The starting design was a nanobody set against an HPr-related phosphotransferase system protein from Eubacteriales. Its CDR2 loop and nearby framework covered a helical patch on the target, while CDR3 reached along a neighboring loop and strand.

Target sequence: MKTLTARIKVPEGLHVKPASKIFMEARKYGCRITAFGSERQADCKNIMELLSLEAAFGEELRFEFDGAGEEKAREAFKLLLRET

Starting nanobody: QVQLVESGGGLVQAGDSLRLSCAASGRTFSDYGYGWFRQALGKEREFVAVIFRRRGTIYYTDSVKGRFTISRDNAKNTVYLQMNSLKPEDTAVYYCARGGYVPVPGTRYRKPKLYWGQGTQVTVSS

The predicted pose of the binder on its target:
Amino acid sequence: MKTLTARIKVPEGLHVKPASKIFMEARKYGCRITAFGSERQADCKNIMELLSLEAAFGEELRFEFDGAGEEKAREAFKLLLRET
Amino acid sequence: QVQLVESGGGLVQAGDSLRLSCAASGRTFSDYGYGWFRQALGKEREFVAVIFRRRGTIYYTDSVKGRFTISRDNAKNTVYLQMNSLKPEDTAVYYCARGGYVPVPGTRYRKPKLYWGQGTQVTVSS
């Protein structure tokens, strides 16, 4: 299992556009990818769950990558989340 | 025991409007929102729209933005999708989804659980 922590840099928060980018990237890997907010978790392969985090600008999310391709998935998210 | 019943689908012509309804039944105290998804023949189920309970936040997929409107009537426990300016590309089975939360044992986290309706067919002819 690999982990990554990132802050939401989009002023509008984790809305459809950044959530869709996470969703599309997550689908490339076989591992389970879970995002954790303060009280909620979401499957990154499900856009409605990601949006349900209602993560605001500046909020820190923790990602867990567990399974096949977890290292490559974490590295891809590291690059993706620098832009978001 | 949560059930979702979609209605309002049918056969229409391009440019027409349709209103889909999703009636939620059964007890629920932990809903976070409702959404509409669609699945065209031979394709994956795709996100269309979502409305969240806490802040009333609404999102749409780009291809329906400006044409479709999601709304909620809390008194009727019903969610709607108003579909205007329909195109043949909108042809699909439309599914209502309800998002609830369940506790994750041994943690302070809750995880989402999706409940699906059986779908209603929308066919748009040119």

Residues are numbered sequentially along each chain, not by an antibody scheme. All structures and outcomes here were computed, with changes in binding reflecting how a structure prediction model judged each interface.

The nanobody's Phe37, Val50 and Leu114 gathered around target Met48, and its Phe52 rested on target Leu51 and Ser52. In CDR3, Tyr109 lay across target Phe36, Glu39 and Arg40. This was the first working design, the base for new swaps and the standard for judging them.

The first design put phenylalanine in place of Tyr34, valine in place of Phe52, tyrosine in place of Arg55 and serine in place of Tyr59. Computed binding went down, and the model could not place the nanobody reliably. Shrinking Phe52 and Tyr59 may have uncovered target Leu51, which both rings had touched.

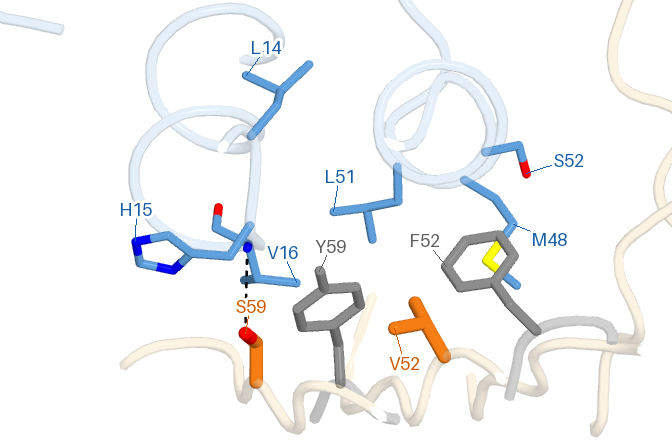
Serine in place of Tyr59 and valine in place of Phe52 near target His15, Val16, Leu51 and Ser52, with old side chains gray, new ones orange and target residues blue. The close-ups each come from a single predicted structure, whose polar contacts are dashed; some don't hold up in repeat predictions, and the text doesn't count them.

With phenylalanine in place of Arg110 and asparagine in place of Pro112, computed binding went up sharply. Position 110 kept its backbone hydrogen bonds to target Glu39 and Gln41, while position 112 shifted from target Glu49 to Ser52. The nanobody's Phe47 and Phe52 also reached target Met48 as Tyr32 let go, so the gain may reflect a resettling of the interface. This became the working design.

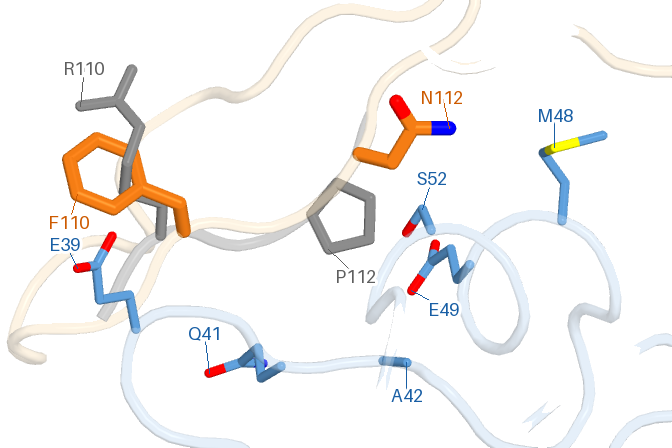
Phenylalanine in place of Arg110 and asparagine in place of Pro112, beside target Glu39, Gln41, Glu49 and Ser52.

Glutamine in place of Asn112, with isoleucine in place of Leu114, underperformed in silico. The longer glutamine added hydrogen bonds to target Gln41, Glu49 and Ser52, and isoleucine still touched target Met48. However, the nanobody's Phe47 and Phe52 lost that methionine, perhaps costing more than the new bonds returned.

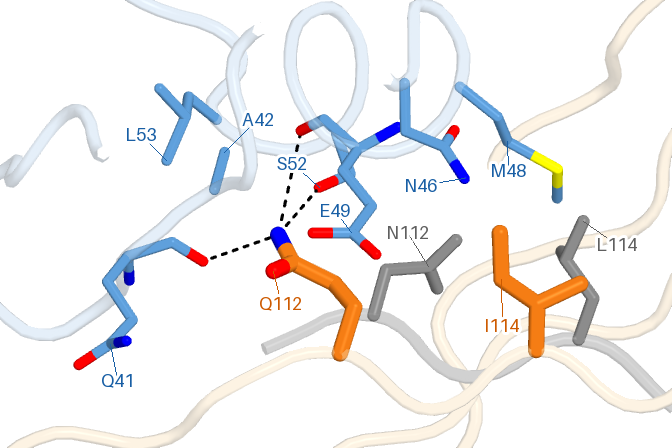
Glutamine in place of Asn112 and isoleucine in place of Leu114, near target Gln41, Met48, Glu49 and Ser52.

Next came histidine in place of Phe52 and lysine in place of Arg54. Computed binding fell steeply, leaving no trustworthy pose. Lysine preserved the charge that had paired with target Glu54, but the smaller, more polar histidine may have been a poor partner for target Met48 and Leu51.

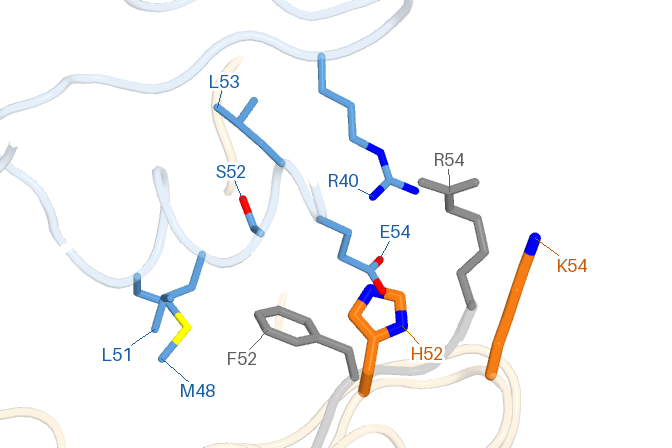
Histidine in place of Phe52 and lysine in place of Arg54, overlaid on the earlier pose by target Met48, Leu51 and Glu54.

Aspartate in place of Tyr109 and histidine in place of Lys111 underperformed badly in silico, with no dependable placement. Lys111 had only grazed the target, whereas Tyr109 had covered target Phe36 and Glu39 through Gln41 and hydrogen-bonded to target Arg62. Trading that broad ring for a short acid near a glutamate seems the likelier cause.

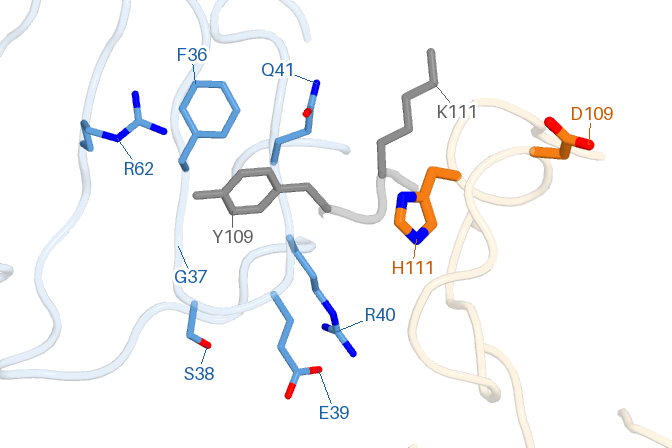
Aspartate in place of Tyr109 and histidine in place of Lys111, overlaid on the earlier pose by target Phe36, Glu39, Gln41 and Arg62.

Threonine in place of Arg108 and alanine in place of Phe110 sent computed binding down. Alanine kept the backbone hydrogen bonds, but threonine lost arginine's bond to the backbone of target Ser38. Neighboring Tyr109 also lost its bond to target Arg62, suggesting a looser loop.

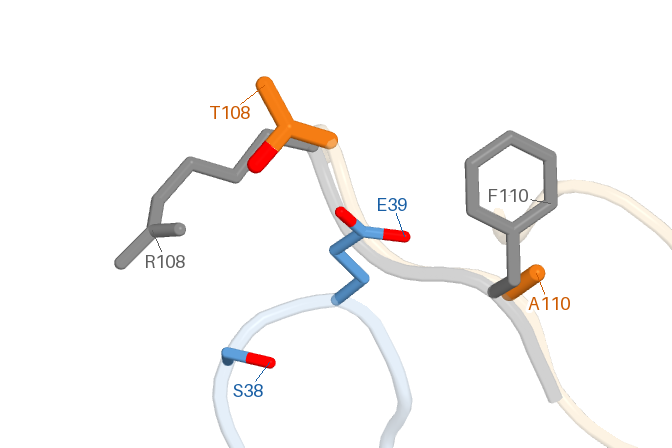
Alanine in place of Phe110 and threonine in place of Arg108, beside target Ser38 and Glu39.

Another design had methionine in place of Val50, glutamate in place of Phe52, asparagine in place of Arg55 and phenylalanine in place of Asn112. Computed binding dropped a long way, and the pose became uncertain. The old residues had touched target Met48, Leu51, Ser52 and Glu54. A charge facing the oily part of that patch was plausibly costly, though no swap was tested alone.

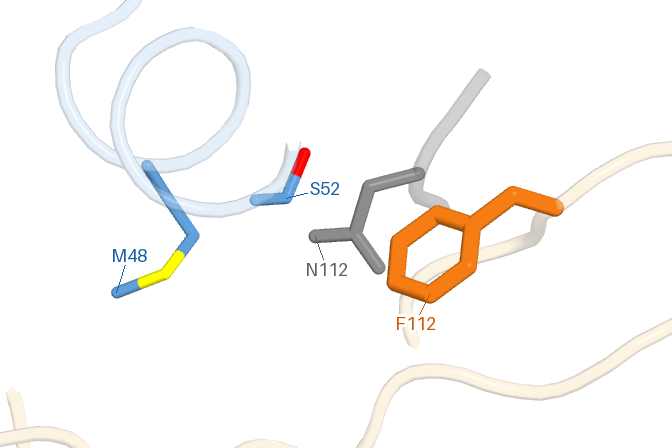
Phenylalanine in place of Asn112, overlaid on the earlier pose near target Met48 and Ser52.

Proline in place of Val50, serine in place of Tyr109, tryptophan in place of Phe110 and aspartate in place of Asn112 underperformed heavily in silico. No convincing complex emerged. Proline may have distorted the strand facing target Met48, and serine offered little to cover target Phe36.

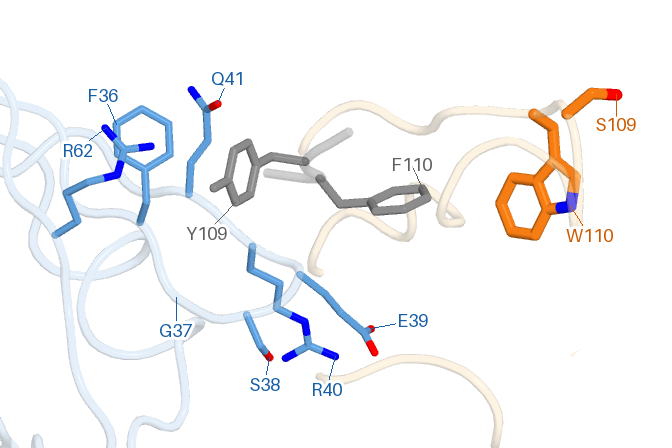
Serine in place of Tyr109 and tryptophan in place of Phe110, overlaid on the earlier pose by target Phe36, Glu39, Arg40 and Gln41.

Leucine in place of Arg54 and serine in place of Thr57 outperformed the working design in silico. The arginine had formed a salt bridge with target Glu54 but sat near the like charge of target Arg40. Leucine nestled against both, and Ser57 hydrogen-bonded to that glutamate, which threonine had only brushed. Either change could have helped, and both were carried forward.

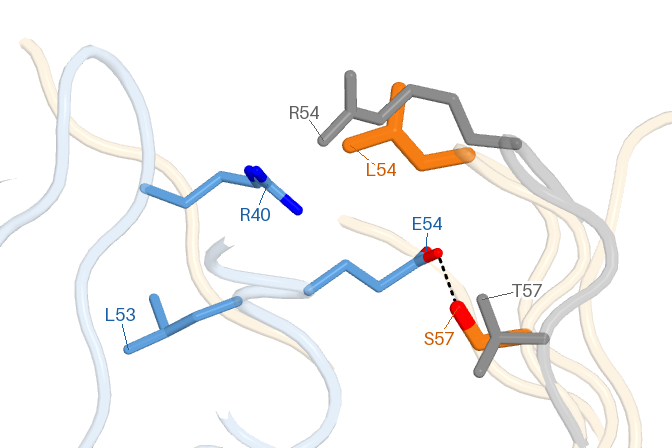
Leucine in place of Arg54 and serine in place of Thr57, beside target Arg40 and Glu54.

With proline in place of Tyr32 and arginine in place of Leu54, computed binding went down. Position 32 had no lasting target contact either way. The arginine again approached target Arg40, now without a salt bridge, so repulsion may have contributed, as might proline's effect on CDR1's shape.

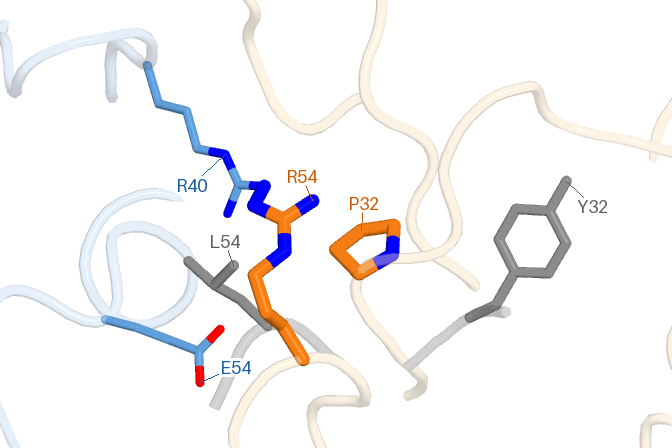
Arginine in place of Leu54 and proline in place of Tyr32, shown with target Arg40 and Glu54.

Tryptophan in place of both Phe52 and Tyr109, histidine in place of Arg53 and isoleucine in place of Ser57 drove computed binding far down. The model found no settled pose. The larger rings may not have fitted against target Leu51 and Phe36, and isoleucine could not supply serine's hydrogen bond to target Glu54.

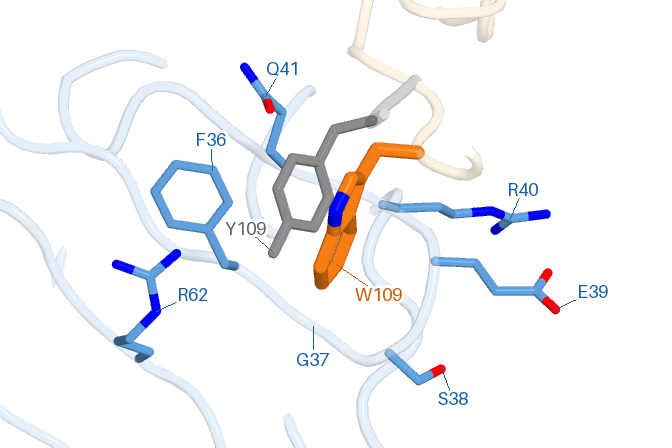
Tryptophan in place of Tyr109, near target Phe36, Glu39, Arg40 and Arg62.

Threonine in place of Tyr101, with arginine in place of Lys111, underperformed in silico. Threonine hydrogen-bonded to target Arg40, and arginine gained a salt bridge with target Glu49. These apparently did not make up for the ring that had lain against target Arg40 and Ser52.

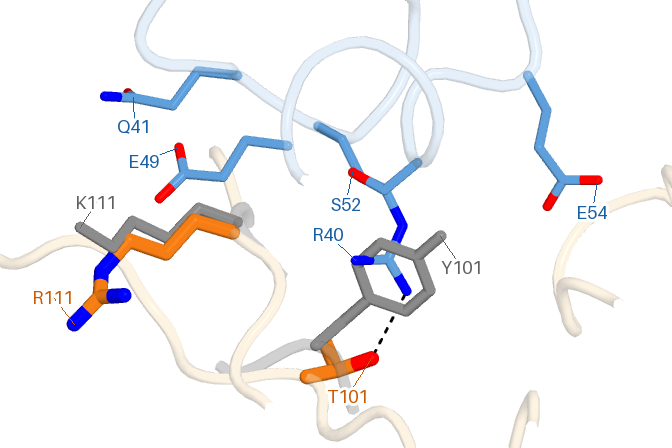
Threonine in place of Tyr101 and arginine in place of Lys111, near target Arg40, Glu49 and Ser52.

For glutamine in place of Arg55 and aspartate in place of Tyr109, computed binding went down sharply, with no credible pose. Arg55 had held target Glu54 and formed a salt bridge with target Glu59, which neutral glutamine could not reproduce. The ring over target Phe36 was gone too, so either loss could be responsible.

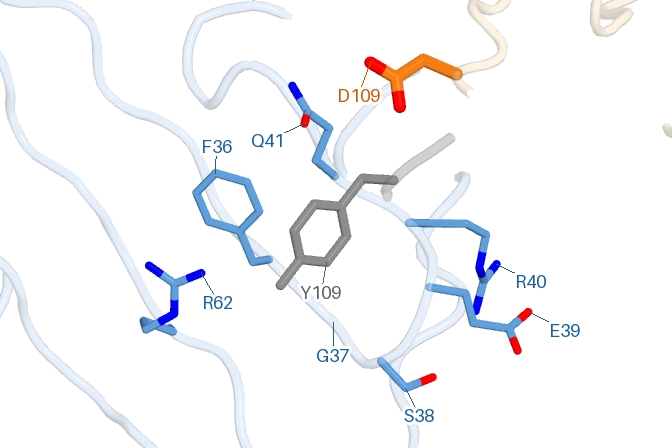
Aspartate in place of Tyr109, overlaid on the earlier pose by target Phe36, Glu39, Arg40 and Arg62.

Then came arginine in place of Leu54, aspartate in place of Gly100, phenylalanine in place of Tyr101 and arginine in place of Phe110. Computed binding went up. This time Arg54 paired with target Glu39, while the nanobody's Asp31 paired with target Arg40, perhaps a better arrangement of charges. Phe101 still lay against target Arg40 and Ser52, Arg110 kept the backbone bonds, and Asp100 made no persistent contact. Although Tyr109 lost its bond to target Arg62, this became the working design.

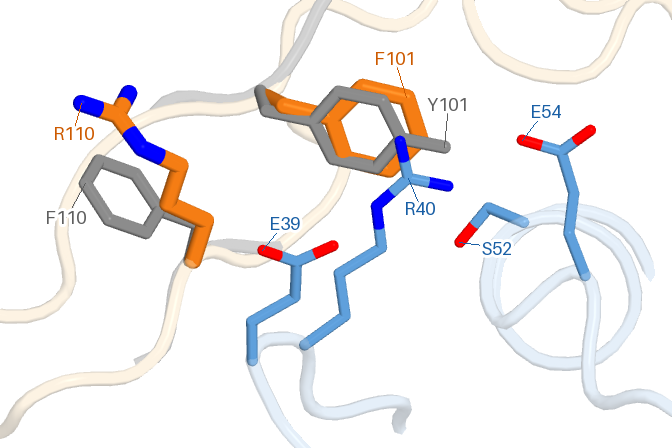
Phenylalanine in place of Tyr101 and arginine in place of Phe110, near target Glu39, Arg40 and Ser52.

Glutamine in place of Arg53 and proline in place of Arg108 underperformed in silico. Neither position had much contact before or after, and the nanobody's Arg54 even gained a salt bridge with target Glu54. The contacts did not explain the decline.

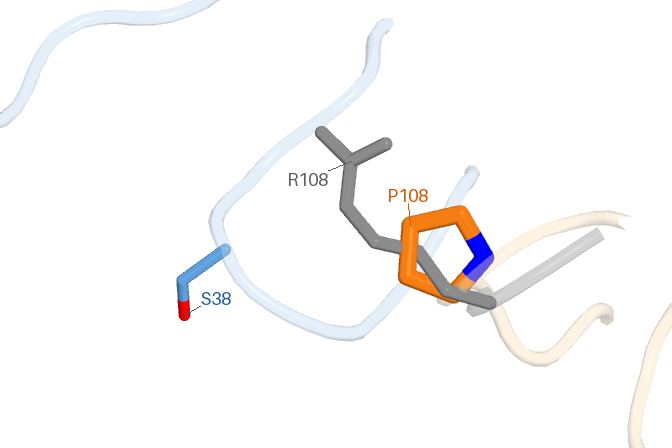
Proline in place of Arg108, beside target Ser38.

Tryptophan in place of Asp31, asparagine in place of Tyr59, leucine in place of Tyr109 and tyrosine in place of Asn112 brought computed binding down. Tyr112 touched more of the target's helix, but Asn59 traded target His15 for Val16, and Leu109 no longer reached target Gln41. The salt bridges to target Arg40 and Glu39 also disappeared, which may have outweighed the gains.

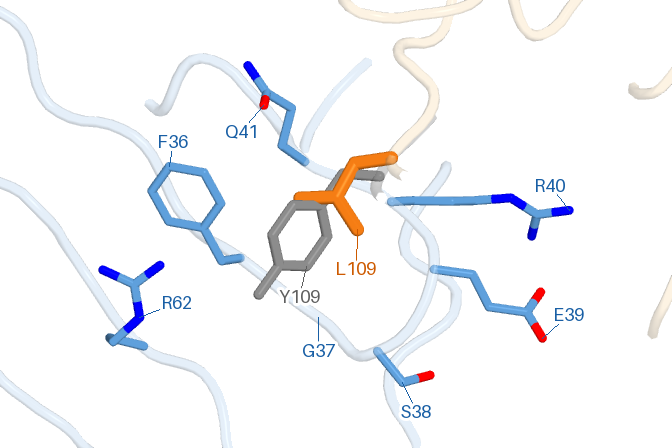
Leucine in place of Tyr109, near target Phe36, Glu39, Arg40 and Gln41.

The best design overall was the one that introduced Asp100 and Phe101, and it also carried Ser57 and Asn112 from earlier swaps. It far outperformed the start in silico, with a moderately confident predicted interface.

Final nanobody: QVQLVESGGGLVQAGDSLRLSCAASGRTFSDYGYGWFRQALGKEREFVAVIFRRRGSIYYTDSVKGRFTISRDNAKNTVYLQMNSLKPEDTAVYYCARGDFVPVPGTRYRKNKLYWGQGTQVTVSS

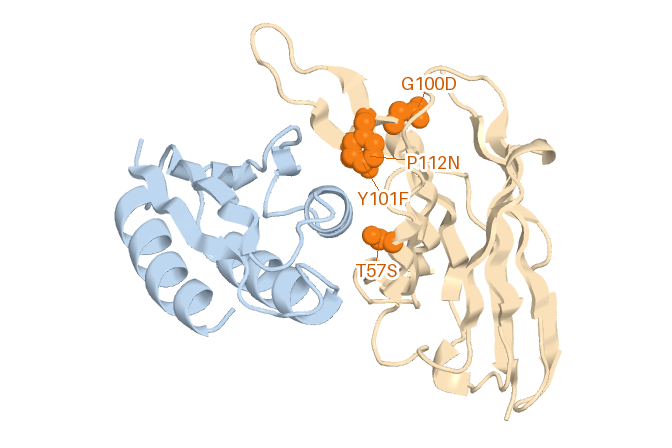
The final complex, with the target pale blue, the nanobody pale orange and side chains that differ from the start as orange spheres.

Because swaps always came in groups, the lessons are inferences. The predictions favor hydrophobic cover for target Met48 and Leu51, centered on the nanobody's Phe52 and supported by Phe37, Phe47, Val50, Tyr59 and Leu114. In CDR3, they favor an aromatic ring at 101, tyrosine at 109, asparagine over larger residues at 112, and a backbone at 110 that hydrogen-bonds to target Glu39 and Gln41.

Around that core, they favor Arg55 and Ser57 beside target Glu54, and matched charges: the nanobody's Asp31, Glu44 and Arg54 facing target Arg40, Arg27 and Glu39, respectively. They argue against leaving an unpaired positive charge near target Arg40, giving up core packing for extra polar bonds, or replacing Phe52, Arg55 or Tyr109, since every design that changed one of those three had lower computed binding.